The target was acylphosphatase.

Target sequence: MSSLFKDFFNKGKDNESSGEVIYTNDPLEGTDTQKLRAEISGRVQGVGFRFTTKQAADELGVTGIVRNESDGTVYVEAQGSEEQLSRFVEALRKGPSPSANVDKVVVTYDENVEEKTNFSQAN

Starting binder sequence: DDDTVWMSADLTKKPARASRVAGGYKLVVLFPKVEVGKEAEVTVKEYGAKAKETARVRIEEVEKDADGKYARIKIRLLD

Modelled complex:
Amino acid sequence: MSSLFKDFFNKGKDNESSGEVIYTNDPLEGTDTQKLRAEISGRVQGVGFRFTTKQAADELGVTGIVRNESDGTVYVEAQGSEEQLSRFVEALRKGPSPSANVDKVVVTYDENVEEKTNFSQAN
Amino acid sequence: DDDTVWMSADLTKKPARASRVAGGYKLVVLFPKVEVGKEAEVTVKEYGAKAKETARVRIEEVEKDADGKYARIKIRLLD
Repeated sequence: MSSLFKDFFNKGKDNESSGEVIYTNDPLEGTDTQKLRAEISGRVQGVGFRFTTKQAADELGVTGIVRNESDGTVYVEAQGSEEQLSRFVEALRKGPSPSANVDKVVVTYDENVEEKTNFSQAN
Repeated sequence: DDDTVWMSADLTKKPARASRVAGGYKLVVLFPKVEVGKEAEVTVKEYGAKAKETARVRIEEVEKDADGKYARIKIRLLD
């Protein structure tokens, strides 16, 4: 068993009861700057999720948008390095707001996401 | 169990794409068919790093969502 797998199995077991993250595809090729869109489901509206998501993005240097959707989910678009975005998605999964309960985060890398210069709440 | 982990799978892809992020690491595996007993090569990578490692895994359990788009799968590390 490799050292990376040993680290994963030692560190990853504690997270099995938290929200799921599904990556639908691989990071964009030919660029250090990644772009993704995400759909977050669970108890995620009316709980300060968008505000705290902006705070997490600002701390990580991630730009983009967050908005509520009419079906009760939260939608995110984000831009940054793979490391910044991986940490940002982890923050989404854990629920950046103490009142939130995230069930699932579905993440798609998408080159067509509009580049932004800050992170903002779109609604 | 010390050598198993639950992963989240996107069954709308061909091959199906399962992933798990934990402890600063990302695991990814592609399965042509998501069934108990199927084996594949899983890749692990630390956040933002270029280096990655691979191993063989076997599916031990499958829990599909009601609409069949997503599943939780329990994999066992074989090596």

All structures and outcomes here were predicted by computation, and none was tested experimentally.

## Design 1: Y47V

Variant Y47V was predicted to be a much improved binder and became the running best. In this binder loop, tyrosine had rested against target Ser86, whereas valine lay against target Glu82 and Glu83. The backbone of binder Gly48 also gained a hydrogen bond to Glu82, so the compact, branched side chain may have let the loop settle closer to the target helix.

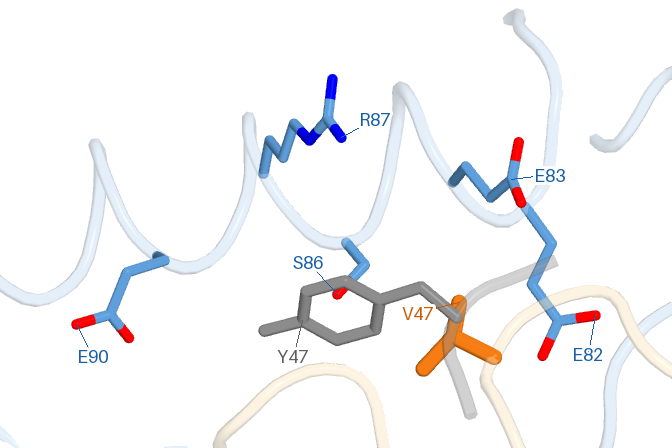
Y47V, with the old side chain in gray, the new one in orange, and target residues including Glu82, Glu83 and Ser86 in blue. Throughout, dashed lines are the polar contacts of just the one model drawn; the description keeps to bonds found in a majority of the models.

## Design 2: G23N

The bottom line on G23N was far poorer predicted binding. The binder's loop glycine had only grazed target Lys11 and Gly12. Asparagine hydrogen-bonded to the backbone of both, but binder Arg20 lost its own bond to Gly12. The loop may depend on glycine's small size or backbone freedom.

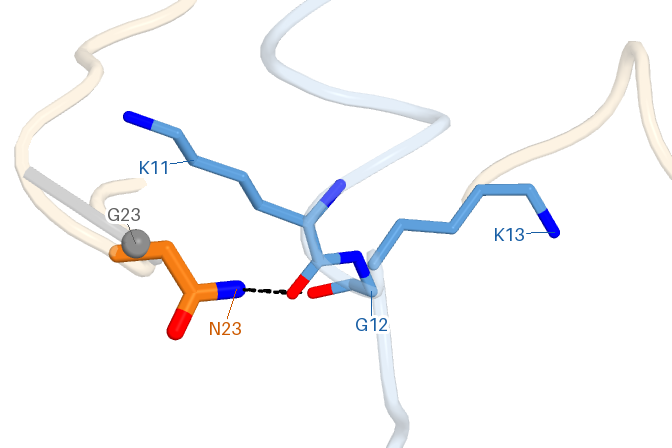
G23N beside target Lys11, Gly12 and Lys13.

## Design 3: D3N

With D3N, the modelled complex stayed about as stable as before. Aspartate and asparagine in this binder loop both merely brushed target Met1 and Phe9, which suggested that the charge mattered little. The substitution was not kept.

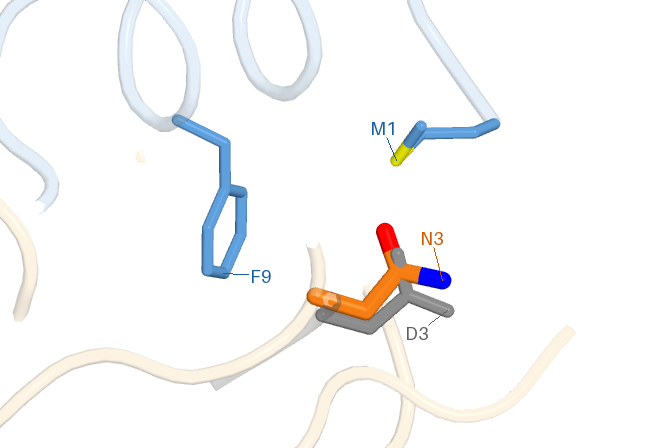
D3N near target Met1 and Phe9.

## Design 4: T54F

Introduced into the binder, T54F left predicted affinity about the same and was not carried forward. Like threonine, the phenylalanine on strand 5 hardly reached target Phe5, so the added ring apparently found little to bury itself against.

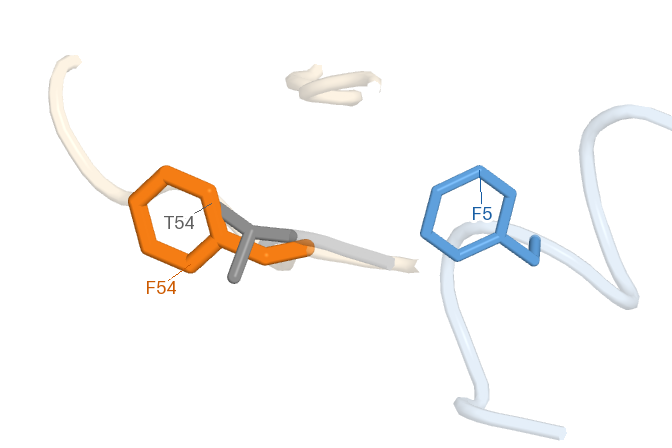
T54F near target Phe5.

## Design 5: K26R

The binder was changed by K26R, and predicted binding was enhanced, making this the running best. Lysine on strand 3 had only skimmed target Pro27, Glu82 and Tyr109. Arginine packed against Pro27, formed a salt bridge with Glu82 and hydrogen-bonded to Tyr109. Its longer reach and broad guanidinium group probably suited this partly acidic patch.

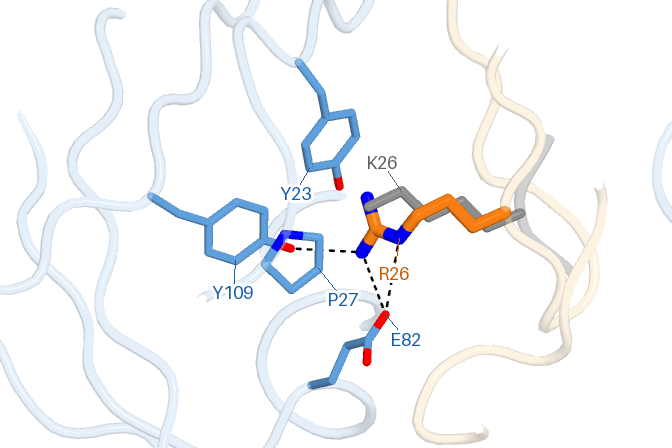
K26R among target Tyr23, Pro27, Glu82 and Tyr109.

## Design 6: L27F

Variant L27F behaved as a compromised binder in the prediction. Both side chains on strand 3 met target Phe8, but with phenylalanine, nearby binder Tyr25 lost its packing and hydrogen bond with target Asp7. The rigid ring may have been too bulky for the target's N-terminal helix to sit as before.

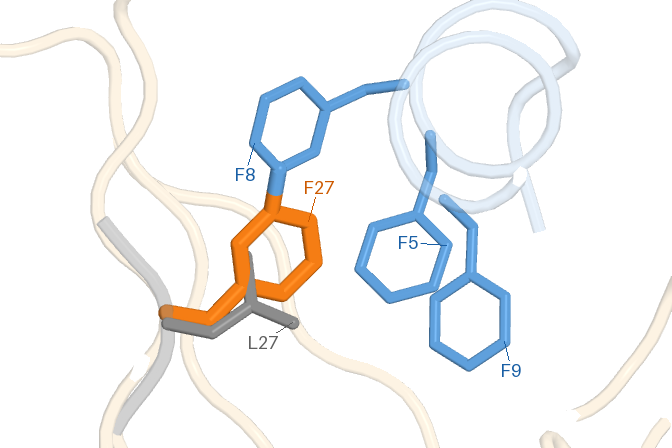
L27F with target Phe5, Phe8 and Phe9.

## Design 7: K45R

For K45R, the bottom line was that predicted binding was unaffected, and the running best stood. Arginine on binder strand 4 kept lysine's salt bridge to target Glu82. Binder Arg26 traded its bonds to target Glu82 and Tyr109 for a salt bridge to target Asp26, while binder Arg20 paired with target Glu16. The gains and losses may have cancelled.

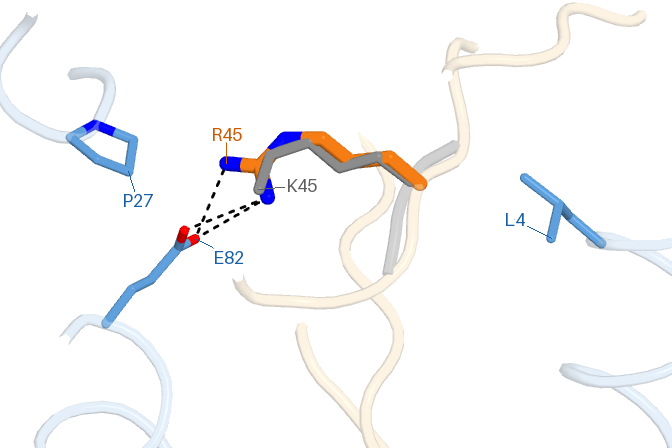
K45R with target Leu4, Pro27 and Glu82.

## Design 8: I75V

After I75V, the computed complex held together about as well as before. Neither side chain on binder strand 6 made a consistent contact with the target, which probably explained why the missing methyl group went unnoticed. Isoleucine was retained.

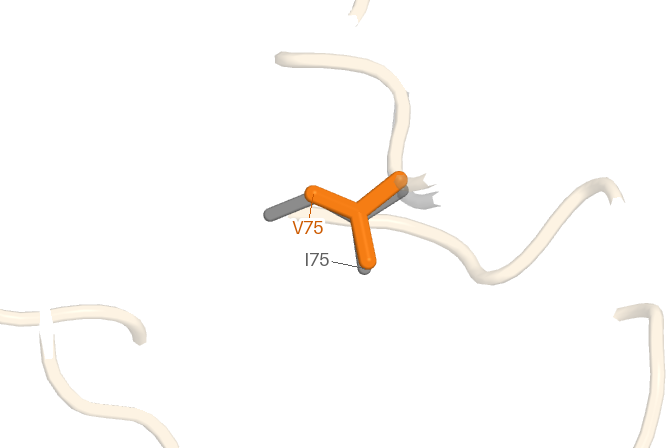
I75V, with no target residue close enough to be drawn.

## Design 9: D2P, V47I, E53A

Introduced together, D2P, V47I and E53A conserved predicted affinity and were not adopted. Binder Pro2 stayed peripheral, and Ile47 still lay against target Glu82 and Glu83, although binder Gly48 lost its hydrogen bond. On strand 5, alanine gave up glutamate's hydrogen bonds to target Ser2 and Leu4 and instead touched target Phe5. New nonpolar contact may have offset the lost bonds, but the individual effects were not separated.

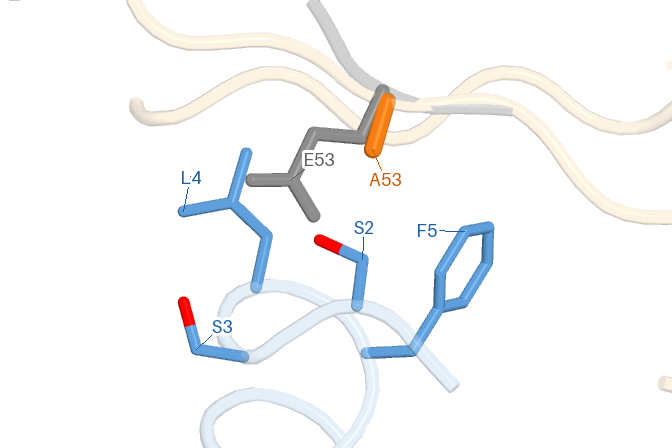
E53A beside target Ser2, Ser3, Leu4 and Phe5.

## Design 10: D10T, A22N, K45N

The binder received D10T, A22N and K45N, and predicted binding was impaired. Binder Thr10 packed against target Thr24, and binder Asn22 reached target Phe8 and the backbone of Gly12. At binder position 45, however, the short, neutral asparagine lost the salt bridge to target Glu82. That was a plausible cause, though none of these substitutions was tested alone.

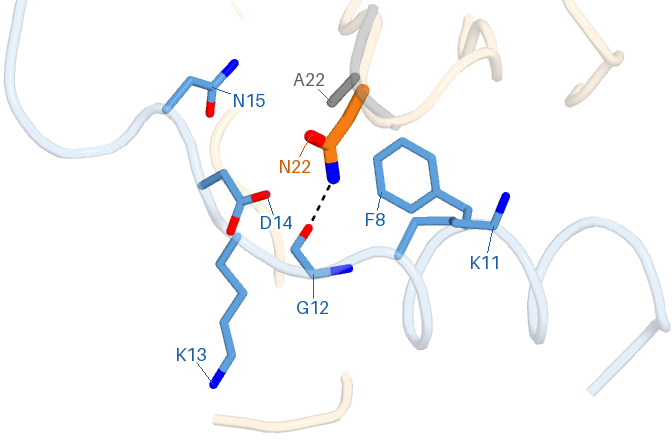
A22N with target Phe8 and the stretch from Lys11 to Asn15.

## Design 11: S19M, Y25I, R72N

The variant carrying S19M, Y25I and R72N was predicted to be a severely compromised binder. Binder Met19 lay against target Tyr23 and Pro27, while binder Val21 lost contact with Tyr23. Binder Ile25 lacked tyrosine's packing with target Leu4 and its hydrogen bond to target Asp7. At binder position 72, packing against target Glu20 gave way to a hydrogen bond. Crowding on strand 2 and thinner coverage of the target helix could both have contributed.

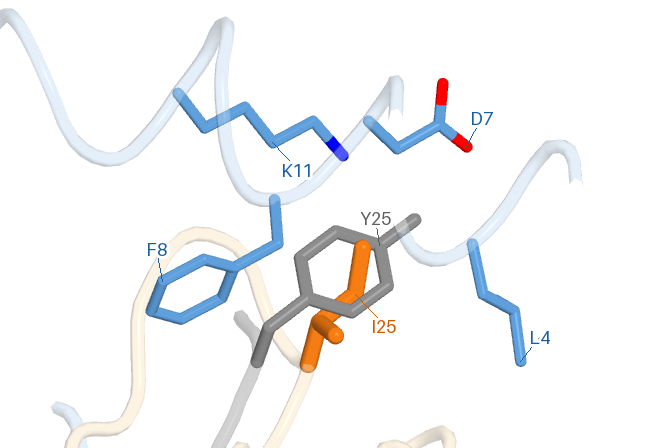
Y25I with target Leu4, Asp7, Phe8 and Lys11.

## Design 12: D3N

The bottom line on D3N, this time alongside binder Arg26, was no real change in predicted binding. The loop asparagine again sat at the fringe of target Met1 and Phe9, and aspartate stayed in the running best.

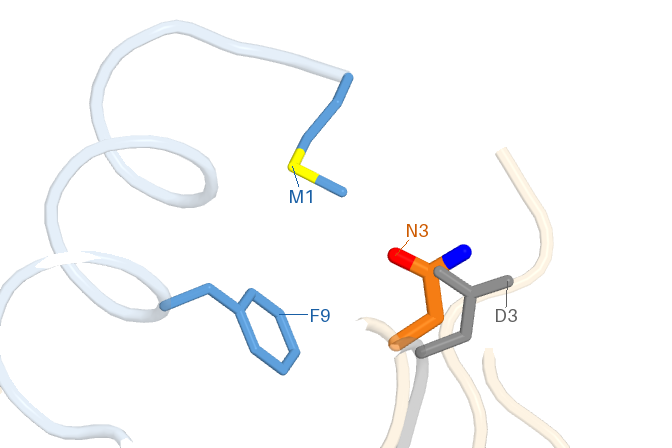
D3N beside target Met1 and Phe9.

## Design 13: S19R

Owing to S19R, the modelled complex weakened sharply. Serine on strand 2 had scarcely met target Tyr23. Arginine hydrogen-bonded to the backbone of target Tyr23 and Asn25 and formed a salt bridge with target Asp26. These were already the partners of binder Arg17, which lost its backbone bonds. The new arginine seemed to displace its neighbour instead of adding to the interface.

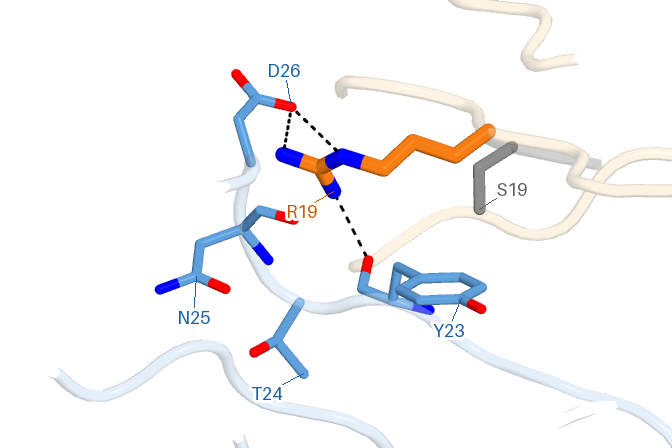
S19R with target Tyr23, Thr24, Asn25 and Asp26.

## Design 14: D10H, R20Y, A22K

Placed in the binder, D10H, R20Y and A22K gave a lower predicted affinity. Binder His10 remained marginal. On strand 2, Tyr20 kept contact with target Phe8 but bonded to the backbone of target Asp14 instead of Gly12. Binder Lys22 reached target Asp14 and Glu16, and also came close to target Arg93. Repulsion between those positive charges may have contributed, as may the altered hold on the target loop.

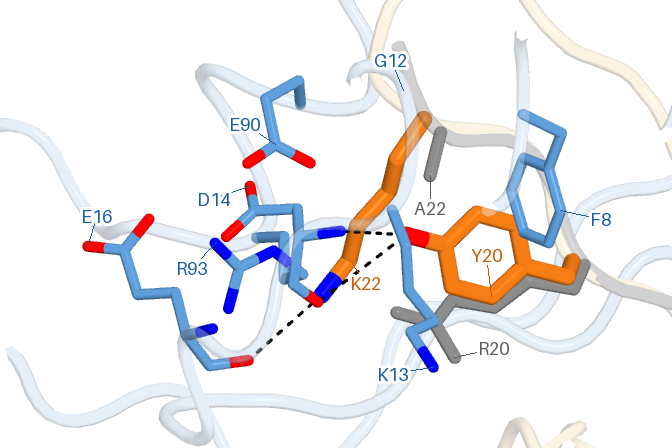
A22K and R20Y with target residues including Phe8, Gly12, Asp14, Glu16 and Arg93.

## Design 15: Y25W

The binder was altered by Y25W, and what followed was a predicted impairment of binding. Tryptophan on strand 3 still covered target Leu4, Asp7 and Phe8, but made no hydrogen bond to Asp7. Binder Glu53 also lost its bond to the backbone of target Leu4, suggesting that the larger ring disturbed the seating of the helix.

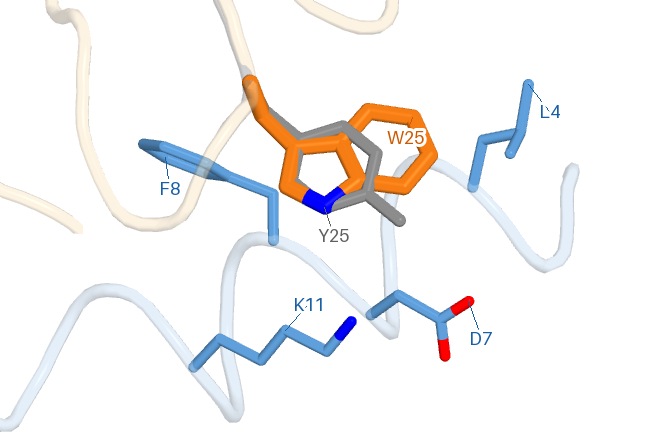
Y25W with target Leu4, Asp7, Phe8 and Lys11.

## Design 16: D79L

Variant D79L was computed to bind on a par with the running best and was set aside. Leucine at the binder's C-terminus packed against target Met1, which aspartate had only grazed. Chain ends are often mobile, so a contact between them may have been worth little.

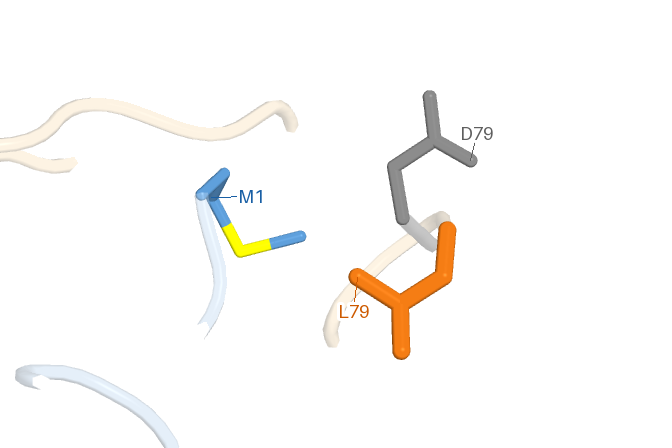
D79L beside target Met1.

## Design 17: R17M, G23E, Y70I

The bottom line on R17M, G23E and Y70I was far poorer predicted binding. The binder could not be placed reliably on the target, so the new contacts were unknown. Previously, binder Arg17 had bonded to target Tyr23, Asn25 and Asp26, binder Gly23 had sat near target Lys11, and binder Tyr70 had covered target Ile22, Lys104 and Val106. Methionine cannot reproduce arginine's polar bonds, but any of the substitutions could have been responsible.

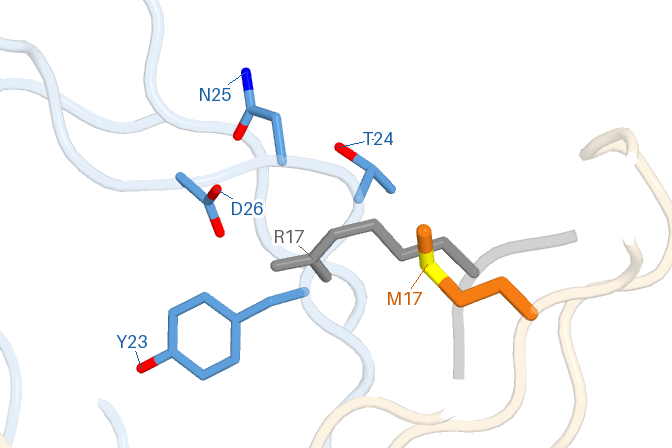
R17M with target Tyr23, Thr24, Asn25 and Asp26.

## Design 18: D10T, V21F, V28N

With D10T, V21F and V28N, the predicted complex became much weaker. Binder Val21 on strand 2 had rested on target Tyr23, whereas phenylalanine reached target Ser86 and Arg87. Binder Thr10 met target Thr24, and binder Asn28 made no lasting target contact. Binder Arg17 lost its bond to the Tyr23 backbone, so the combination may have shifted strand 2 against the target.

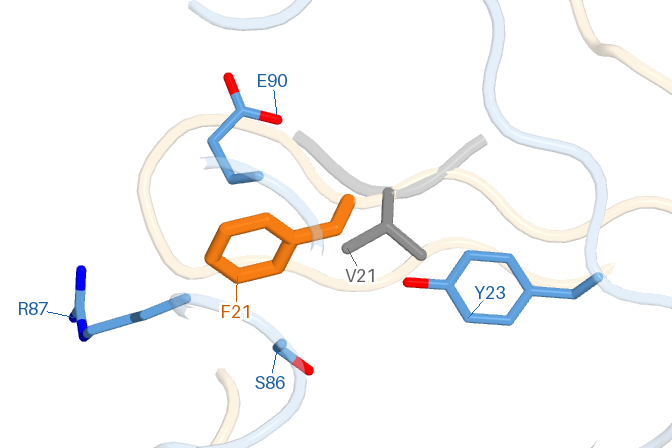
V21F with target Tyr23, Ser86, Arg87 and Glu90.

## Design 19: V28T, V44L, K45R

Introduced into the binder, V28T, V44L and K45R improved predicted affinity, and all were kept. On strand 4, leucine retained valine's contacts with target Leu4 and Phe5 and extended to target Phe8. Binder Thr28 stayed at the edge of target Asp26, and binder Arg45 preserved the salt bridge to target Glu82. Since K45R alone had been neutral, fuller hydrophobic packing by Leu44 was a plausible explanation, though it was never isolated. The gain came even though binder Tyr25 lost its hydrogen bond to target Asp7.

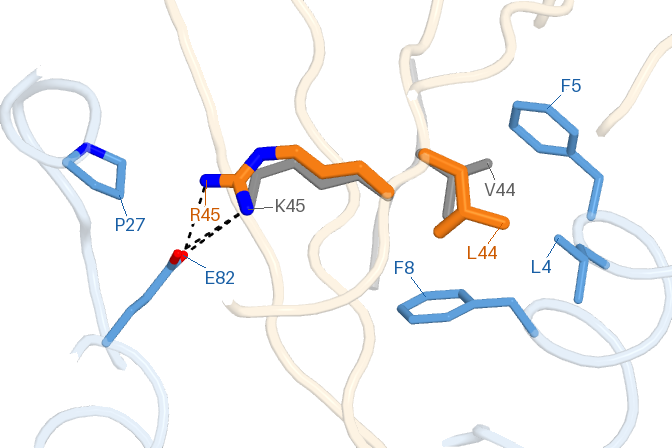
V44L and K45R with target Leu4, Phe5, Phe8, Pro27 and Glu82.

## What the target wanted from a binder

Design 19 was the best overall, carrying K26R, V28T, V44L, K45R and Y47V. It was predicted to bind far better than the starting binder, and its interface was modelled with confidence.

Final binder sequence: DDDTVWMSADLTKKPARASRVAGGYRLTVLFPKVEVGKEAEVTLREVGAKAKETARVRIEEVEKDADGKYARIKIRLLD

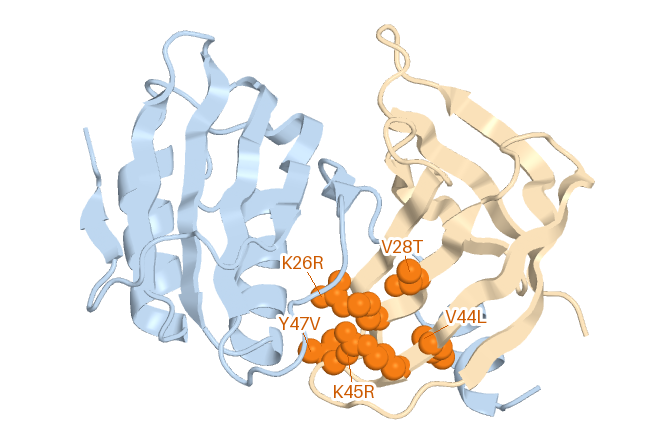
The whole final complex, with the target in pale blue, the binder in pale orange and the side chains that differ from the start as orange spheres.

The predictions favored a closely fitted hydrophobic bed for target Leu4, Phe5, Phe8 and Phe9, built around binder Tyr25, Leu27, Val42, Leu44 and Leu77. Along target Tyr23 to Asp26, they favored arginine at binder position 17 for backbone hydrogen bonds and a salt bridge, with small neighbours at 19 and 21. Around target Glu82, they favored arginine at binder position 26, either lysine or arginine at 45, and a compact, branched side chain at 47. Binder Tyr70 added aromatic packing against target Ile22 and Val106, while binder Arg20 held the backbone of target Gly12.

The predictions argued against replacing binder Gly23, enlarging Tyr25 or Leu27, or placing a competing arginine at 19. Losing the positive charge at binder position 17 or 45, adding one near target Arg93, and putting a ring at binder position 21 also looked unfavorable, though each was seen only in combination. The substitutions tried at binder positions 3, 54, 75 and 79 made little predicted difference.